# Side-chain changes in a minibinder against a bacterial Zn-ribbon protein

The starting design was an 82-residue minibinder, modelled against a bacterial Zn-ribbon-containing, possibly nucleic-acid-binding protein. All structures and binding outcomes described here came from computation, not experiment.

Target sequence: MYAFEITINNSHVLKYDDFEHHIFAYLRFLQDNGQILPKDDHLPIIQGKTTKITVVCPEQDSLSTKYMNQYARQMHDKIVQGTGNLITHQLVGYDYDYPLPRFAPPNQSQFYVLRYGWSSPIIDGITHQGIPLYHLPMQDFDDRFIDELWSWYRQAQALYRLWLGSVPDTEAFALQQRQSVDSSHSQIGRKLCQQIEAVTSVPTYYFLANYRDWSKAADLNQKCPLTGQDWRIDSKISNYIDFKCDKSRLVSEFSQNCADNDI

Starting design: SKRYKIRVRAPKKFAKPLKHLYLDAMFDVELNGNTVTIRAEGDDRLLQFRILFNRFLGDFKKPEDKYEVIIEEGERREAYVV

Here is the predicted structure of the unmutated complex.
Amino acid sequence: MYAFEITINNSHVLKYDDFEHHIFAYLRFLQDNGQILPKDDHLPIIQGKTTKITVVCPEQDSLSTKYMNQYARQMHDKIVQGTGNLITHQLVGYDYDYPLPRFAPPNQSQFYVLRYGWSSPIIDGITHQGIPLYHLPMQDFDDRFIDELWSWYRQAQALYRLWLGSVPDTEAFALQQRQSVDSSHSQIGRKLCQQIEAVTSVPTYYFLANYRDWSKAADLNQKCPLTGQDWRIDSKISNYIDFKCDKSRLVSEFSQNCADNDI
Amino acid sequence: SKRYKIRVRAPKKFAKPLKHLYLDAMFDVELNGNTVTIRAEGDDRLLQFRILFNRFLGDFKKPEDKYEVIIEEGERREAYVV
């Protein structure tokens, strides 16, 4: 991933009252559109009339205005007009704290998978490459979709923290939310998959997590939880998905088997 | 370029999360039970593994947990426990 420093020179500091609000809105709209990777805080650093923000981007051209939606472009134009200067950016390095994710080229995926991960919530189902959201027809989604997608992503992150942080009594809840098709978290994720498929015309599947400790026989005999049908696929189709039901738009993987001791 | 084979035997609870949350974005990851196996071509790719793995450890490792790491390059072998 590419680390950029965004620079904003404000020639009108005493006259531009909404400057900070417009910067935070601008960064939020870029993040919602996938142009910058999600962080809890993109802290602006103020040095006199200059504001600098360090961001991490999927691609070298991610900060191009050609990718901006109407909301990001509106804030971009307000900042340029209000400050009297262009917004500039400079490549300053690569972010090793975030994985350098593999990103899919535009318009090449046979199907998508909605799955929590660092690269993108939407991945190519065959290659496991992340889909930069700005490569989707983002103008065709309603505004609730973008907010719902990122809400689902943050919920998934919180559920992993509850499970892996070993908080008593909440581990079972977190695992149920991630693994059960009937959970509220899974129902929201499946609705998002339907919306993505309706807009993109690319078949979009919801990934059911499987952190259970089943025997290999139990794994091989599992059925799609919605159709009851056999959903095992040939490993030659995908190295990342062991089960796929086209009718339900669900995908999953083998549970964690007890390993032999080959280390 | 150097070619590394990296194997991590994780506690059972953490093998899939290490793969799913940290390594899958960067590597083609093999999971056999509790053992994660990746291949890294070049020292930069090995460094990326170390950063991701150490970040996972910082986020989730408890004092009682043991991760066994083996890194192989040609005839050279590094092995340690964290």
């Amino acid at each position: 991933m590419y680390a950029f420093e965004i620079t904003i020179n404000n020639s009108h500091v005493l006259k531009y009252d909404d400057f900070e609000h417009h910067i935070f809105a601008y960064l939020r709209f870029l993040q919602d559109n996938g142009q910058i990777l999600p962080k809890d805080d993109h802290l602006p650093i103020i040095q006199g009339k200059t504001t600098k923000i360090t961001v991490v981007c999927p691609e070298q051209d991610s900060l191009s205005t050609k990718y901006m939606n109407q909301y990001a472009r509106q804030m971009h134009d307000k900042i340029v007009q209000g400050t009297g200067n262009l917004i500039t950016h400079q490549l300053v390095g690569y972010d090793y704290d975030y994985p350098l994710p593999r990103f899919a080229p535009p318009n090449q995926s046979q199907f998508y998978v909605l799955r929590y991960g660092w690269s993108s919530p939407i991945i190519d189902g065959i290659t496991h490459q992340g889909i930069p959201l700005y490569h989707l027809p983002m103008q065709d989604f309603d505004d609730r979709f973008i907010d719902e997608l990122w809400s689902w992503y943050r919920q998934a992150q919180a559920l992993y923290r509850l499970w892996l942080g070993s908080v008593p009594d909440t581990e079972a809840f977190a695992l149920q939310q991630r693994q059960s098709v009937d959970s509220s978290h899974s129902q929201i994720g499946r609705k998002l998959c339907q919306q993505i498929e309706a807009v993109t015309s690319v078949p979009t599947y919801y990934f059911l997590a499987n952190y259970r400790d089943w025997s290999k026989a139990a794994d091989l005999n599992q059925k799609c939880p919605l159709t009851g049908q056999d959903w095992r696929i040939d490993s030659k189709i995908s190295n990342y998905i062991d089960f796929k039901c086209d009718k339900s738009r669900l995908v999953s993987e083998f549970s964690q088997n007890c390993a032999d001791n080959d280390i | 370029s150097k070619r590394y084979k990296i194997r991590v035997r994780a506690p059972k609870k953490f093998a899939k999360p290490l793969k799913h949350l940290y390594l899958d974005a960067m590597f083609d990851v093999e999971l056999n039970g509790n053992t994660v196996t990746i291949r890294a071509e070049g020292d930069d790719r090995l460094l990326q593994f170390r950063i991701l793995f150490n970040r996972f450890l910082g986020d989730f490792k408890k004092p009682e947990d043991k991760y066994e790491v083996i890194i192989e390059e040609g005839e050279r072998r590094e092995a340690y426990v964290v």

The binder lay with its first helix across the target. Along that helix, Lys12, Lys13 and Lys16 formed salt bridges with target Asp213, Glu171 and Glu253, respectively, while Phe14 and Pro17 rested against target Leu164. Phe60, in the second helix, also met Leu164, and the binder's strands reached the target's C-terminal end. Each step altered the best design so far, termed the template, and was compared with it.

## 1. H20R and K62Y

With H20R and K62Y, predicted binding was essentially unchanged. In the binder's first helix, His20 had hydrogen-bonded to target Tyr211 and Glu253; Arg20 formed a salt bridge with Glu253 and lay against Tyr240. Binder loop residue 62 traded a hydrogen bond to target Ser166 for one to the Gly165 backbone. The pose shifted, and gains may have offset losses. The starting design remained the template.

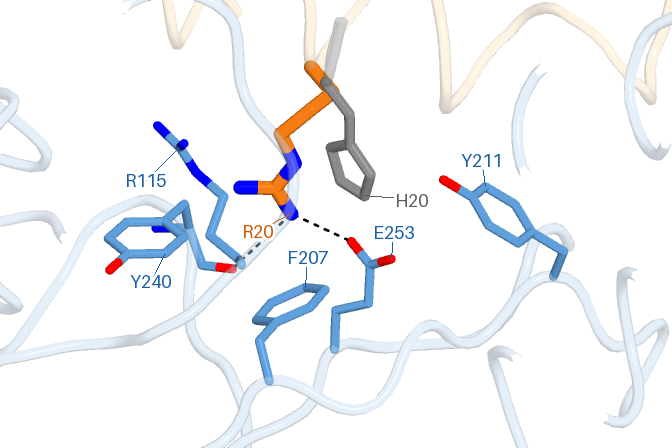
H20R near target Arg115, Tyr211, Tyr240 and Glu253, with the old side chain gray, the new one orange and target residues blue. Each close-up shows one of several predicted models, with close polar atoms joined by dashes; the discussion ignores those that don't recur across predictions.

## 2. N32W and N34L

The variant carrying N32W and N34L was predicted to bind far worse and could not be placed reliably. Binder Asn32, in the second strand, had only grazed target Ala259, while the loop residue Asn34 had hydrogen-bonded to target Gln256. Leucine could not make that bond, and tryptophan may have been too bulky.

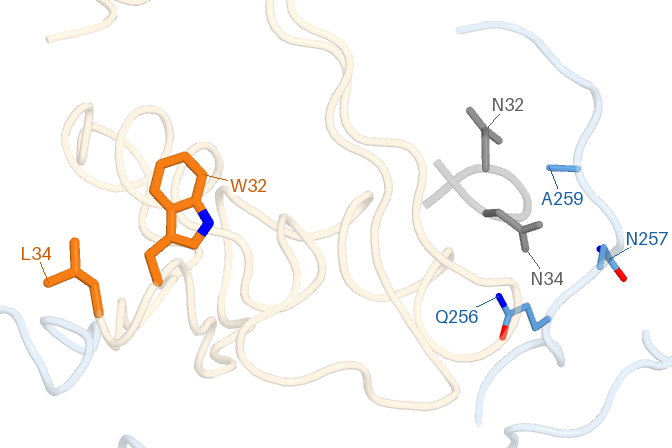
N32W and N34L overlaid on the template's pose, near target Gln256, Asn257 and Ala259.

## 3. Y22D and D24N

Y22D and D24N, both in the first helix, led to worse predicted binding. Binder Tyr22 had brushed target Trp118, whereas Asp22 found no stable partner. Neutralizing binder Asp24 removed its salt bridge with target Arg115, leaving Asn24 against Trp118. The lost charge pair was a plausible cause, though it was not tested alone.

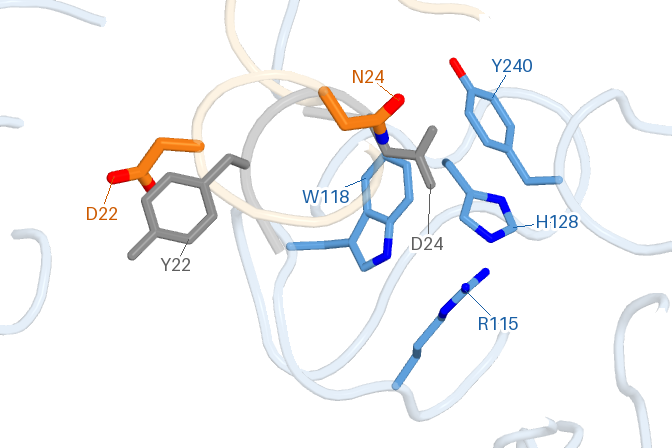
Y22D and D24N with target Arg115, Trp118, His128 and Tyr240.

## 4. K16Q and L21D

K16Q with L21D was predicted to bind far worse, and no dependable pose emerged. Binder Lys16 had paired with target Glu253 and donated hydrogen bonds to the Asn210 and Phe254 backbones, an arrangement suited to a long, positive side chain. Glutamine lacked that charge, while Asp21 put a carboxylate where leucine had met target Tyr116 and Tyr160. Either change could have been responsible.

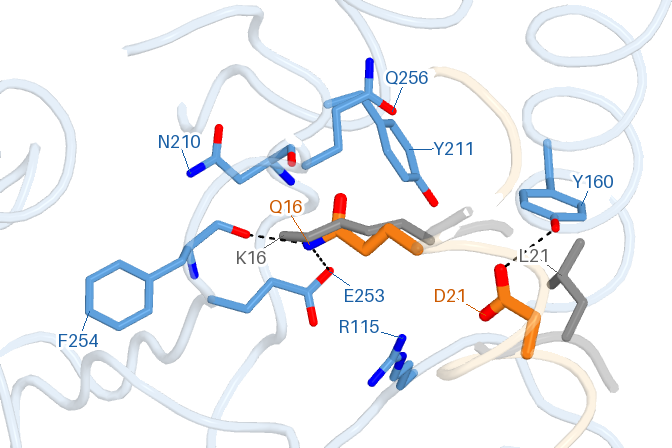
K16Q and L21D among target Tyr160, Asn210, Tyr211, Glu253 and Phe254.

## 5. T35P and D59F

Predicted binding was far worse after T35P and D59F, with the binder's placement uncertain. Thr35, in the binder's third strand, had touched target Ile263, and proline may have distorted that strand. In the second helix, phenylalanine could not replace the salt bridge between Asp59 and target Arg161.

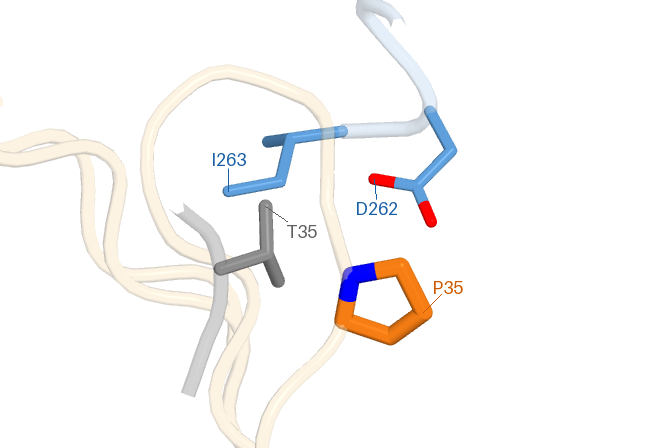
T35P overlaid on the template's pose, beside target Asp262 and Ile263.

## 6. R7E and K16E

The charge reversals R7E and K16E were predicted to make binding worse. Binder Arg7, in the first strand, had hydrogen-bonded to the backbone of target Asp262; Glu7 held no lasting contact. In a shifted pose, Glu16 paired with target Arg115 but sat close to Glu253, where repulsion probably replaced attraction. Binder Lys12 also lost its salt bridge with target Asp213.

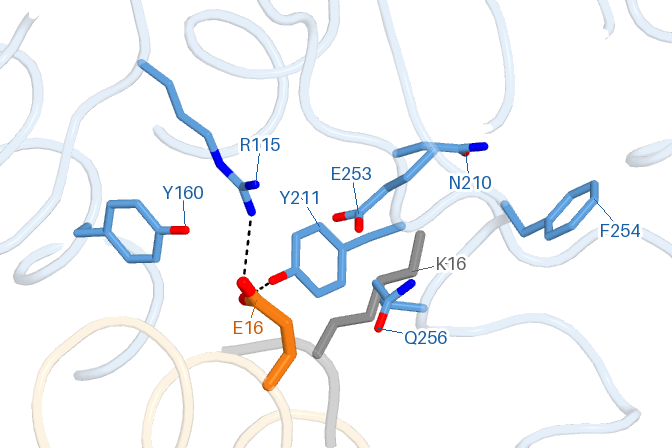
K16E with target Arg115, Asn210, Tyr211, Glu253 and Phe254.

## 7. M26Y and N34R

M26Y and N34R gave a design predicted to bind better, which became the template. Binder loop residue 26 left target Pro99 and Leu100 for Met1. Arg34 gave up asparagine's hydrogen bond to target Gln256 and lay against Cys258 and Asp262, while binder Lys12 also gained contact with Cys258. Arginine's reach and charge may have suited this acidic end of the target, although no salt bridge appeared and its effect was not isolated.

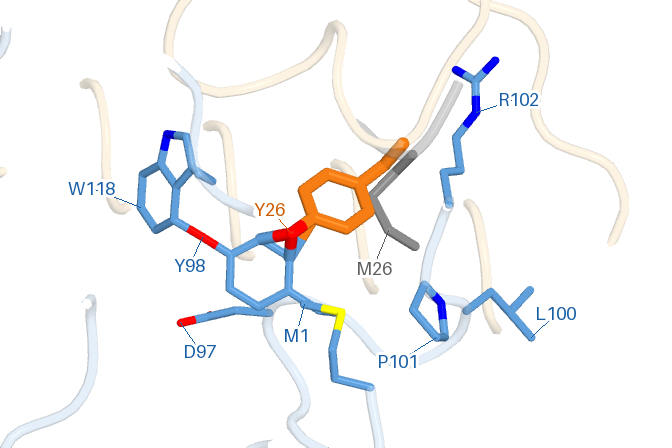
M26Y with target Met1, Leu100, Pro101 and Arg102.

## 8. A25D and D28V

Adding A25D and D28V resulted in worse predicted binding. At the end of the first helix, Asp25 gained a hydrogen bond to target Gln129, where alanine had made only light contacts with Arg102 and Ser119. In the following loop, valine removed the salt bridge between Asp28 and target Arg102. Binder Leu21 also left target Tyr116 and Tyr160, so the new bond apparently failed to cover the losses.

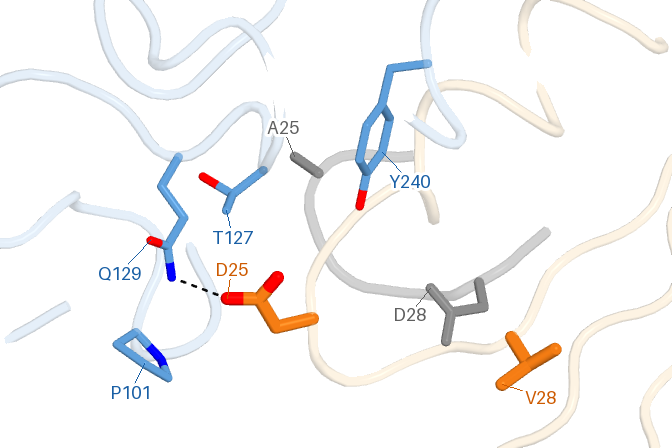
A25D and D28V, with the old binder overlaid on the new pose, near target Pro101, Thr127, Gln129 and Tyr240.

## 9. R45S and F60L

R45S and F60L, both in the second helix, were predicted to make binding far worse. The short Ser45 lost arginine's contact with target Leu100. Binder Phe60 had spanned target Arg161 and Leu164, whereas Leu60 reached only Leu164. Hydrophobicity alone may have been insufficient here without the broad ring, though Ser45 could have shared the cost.

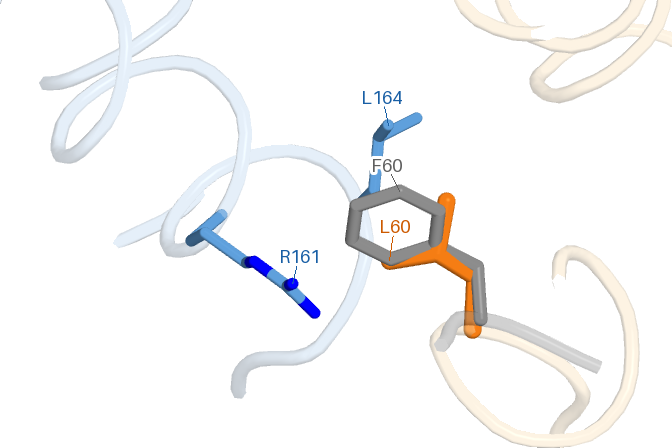
F60L beside target Arg161 and Leu164.

## 10. K12I and F60Q

For K12I and F60Q, the prediction was far worse binding, without a trustworthy pose. Isoleucine could not preserve the salt bridge from binder Lys12 to target Asp213. Glutamine at binder position 60 offered a polar amide to target Leu164, probably a poor substitute for the aromatic ring.

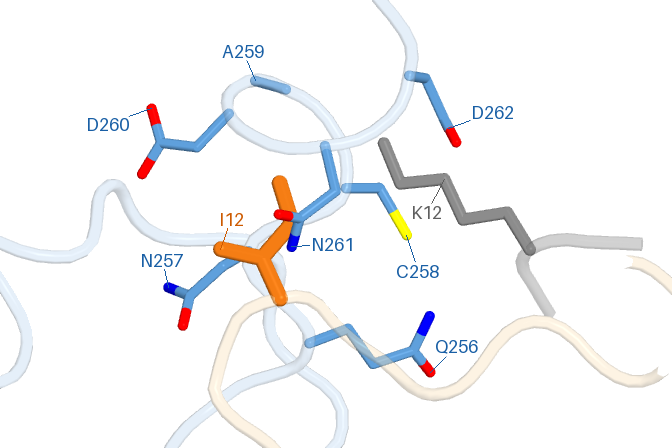
K12I overlaid on the template's pose, near target Gln256, Asn257 and Cys258.

## 11. L21N and D28T

L21N combined with D28T was predicted to bind far worse, and the complex was left poorly defined. Asparagine at binder position 21 was probably too polar for target Tyr116 and Tyr160. Threonine at position 28, like valine before it, lacked the charge to pair with target Arg102.

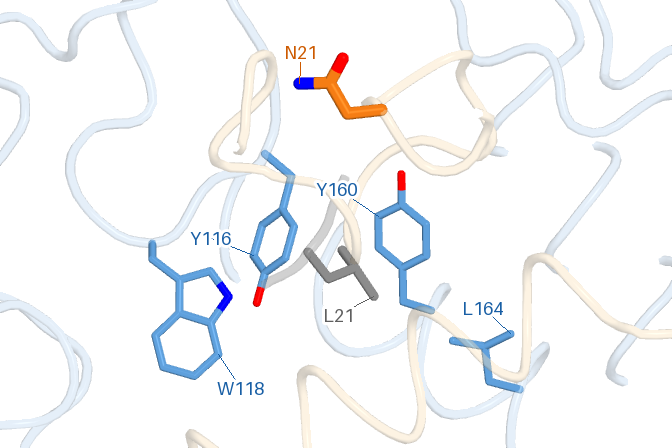
L21N overlaid on the template's pose, among target Tyr116, Trp118, Tyr160 and Leu164.

## 12. K16M and F60V

Far worse binding was predicted for K16M with F60V, which yielded no reliable arrangement. Methionine approximated the length of binder Lys16 but lacked the ammonium group that had engaged target Glu253 and the nearby backbone. Val60 offered much less surface than phenylalanine to target Arg161 and Leu164.

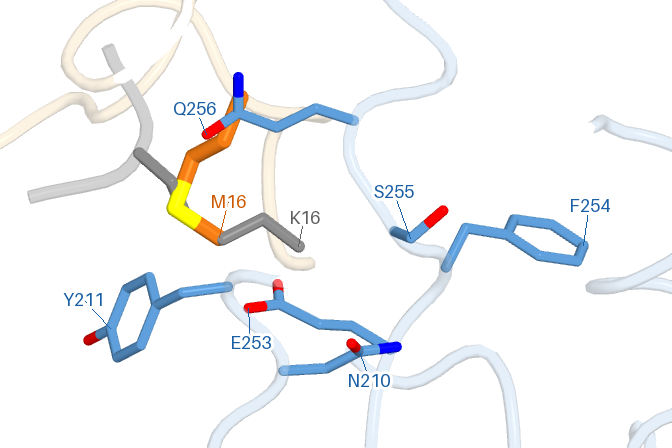
K16M overlaid on the template's pose, near target Asn210, Tyr211, Glu253 and Phe254.

## 13. K13F and L21I

The K13F and L21I variant was predicted to bind far worse and found no convincing placement. Binder Lys13 had laid its chain against target Trp163 and Leu164, hydrogen-bonded to the Trp163 backbone and paired with Glu171. Phenylalanine could supply only the nonpolar part. Ile21 stayed hydrophobic, but its β-branching may have fitted the helix or the target's tyrosines less well.

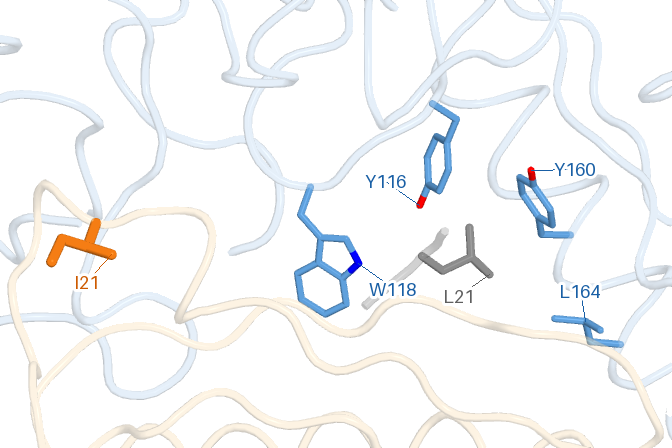
L21I overlaid on the template's pose, among target Tyr116, Trp118, Tyr160 and Leu164.

## 14. Y26M and R55K

With Y26M and R55K, the design was predicted to bind better and became the template. The restored binder Met26 met target Pro101 instead of Met1. In the second helix, Arg55 had held no stable contact in the previous template, and Lys55 only skimmed target Asp97, so the changed residues explained little directly. Elsewhere, binder Lys19 and Leu23 engaged target Asn239, and Leu21 moved from Tyr116 and Tyr160 to Trp118. The gain may have come from this reseating of the first helix.

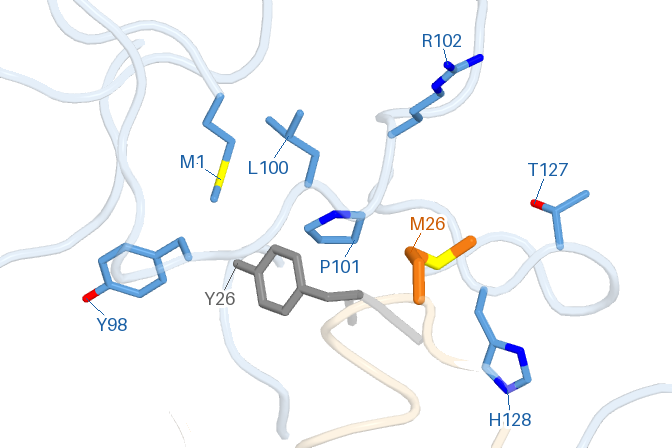
Y26M with target Met1, Leu100, Pro101 and Arg102.

## 15. K19E and R45M

K19E and R45M brought worse predicted binding. In the first helix, Lys19 had hydrogen-bonded to the backbone of target Asn239 and paired with Glu253; Glu19 lost both interactions and faced a like charge. Binder residue 45 merely exchanged a faint contact with target Pro99 for one with Leu100, making the charge reversal the likelier cause.

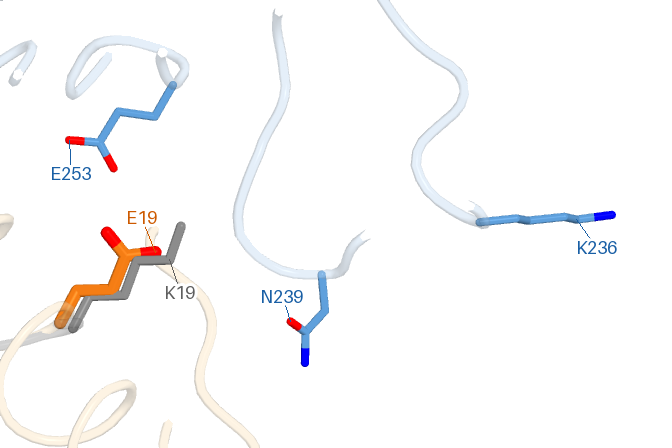
K19E near target Lys236, Asn239 and Glu253.

## 16. A15E and A25E

Introducing A15E and A25E into the first helix was predicted to make binding far worse. Glu15, like alanine, scarcely met the target near Gln256. Glu25 left alanine's contact with target Pro99, lay against Trp118 and hydrogen-bonded to Ser119. However, the pose shifted, and binder Lys12 and Lys19 lost hydrogen bonds to target Gln256 and Asn239. The new contacts seemed to come at the expense of the helix's seating.

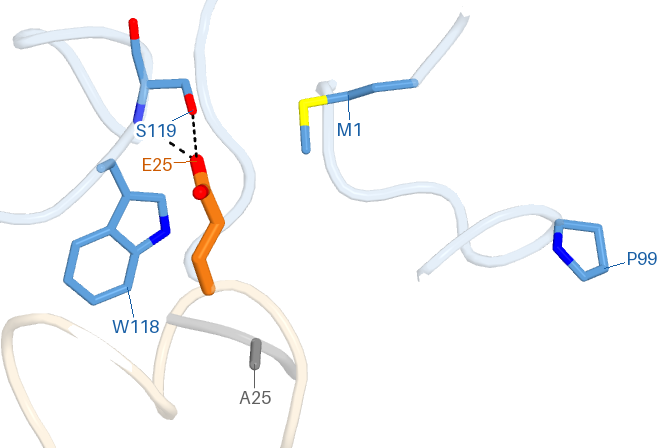
A25E with target Met1, Pro99, Trp118 and Ser119.

The best design overall was therefore that of step 14. It differed from the start only by N34R and R55K, since position 26 had reverted to methionine, and it was predicted to bind far better, with a confidently modelled interface.

Final design: SKRYKIRVRAPKKFAKPLKHLYLDAMFDVELNGRTVTIRAEGDDRLLQFRILFNKFLGDFKKPEDKYEVIIEEGERREAYVV

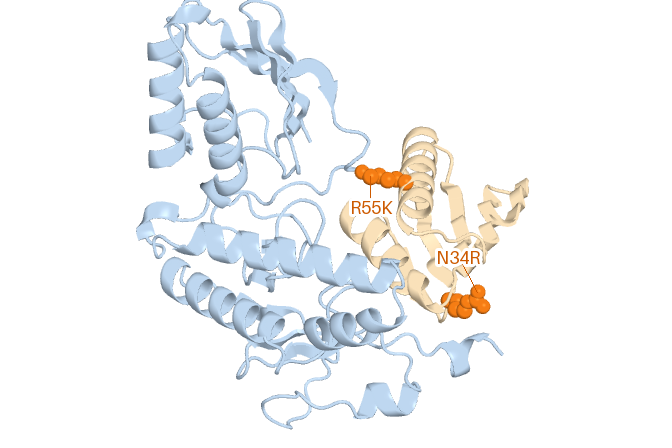
The whole final complex, with the target pale blue, the binder pale orange and side chains that differ from the start as orange spheres.

## What the predictions favored

Because changes came in pairs, the preferences at individual positions remained inferences. The binder's first helix carried most of the interface. The predictions favored lysines at positions 12, 13, 16 and 19, facing target Asp213, Glu171 and Glu253, together with a hydrogen-bond donor at 20 for Glu253 and aspartate at 24 for Arg115.

Nonpolar contact came from binder Phe14, Pro17 and Phe60 around target Leu164, Leu21 against Trp118, Leu23 against Tyr240, and the small Ala25 and flexible Met26 beside Pro99 and Pro101. Arg34 and Lys55 accompanied the improvements, although neither was a prominent contact in the final model.

The predictions argued against neutralizing or reversing the helix's lysines, replacing Leu21 or Phe60, placing an acid at position 25, and removing the charge of Asp24 or Asp28. Overall, they favored a helix that offered positive charges to the target's carboxylates and well-fitted nonpolar side chains to the surface around Leu164 and Trp118.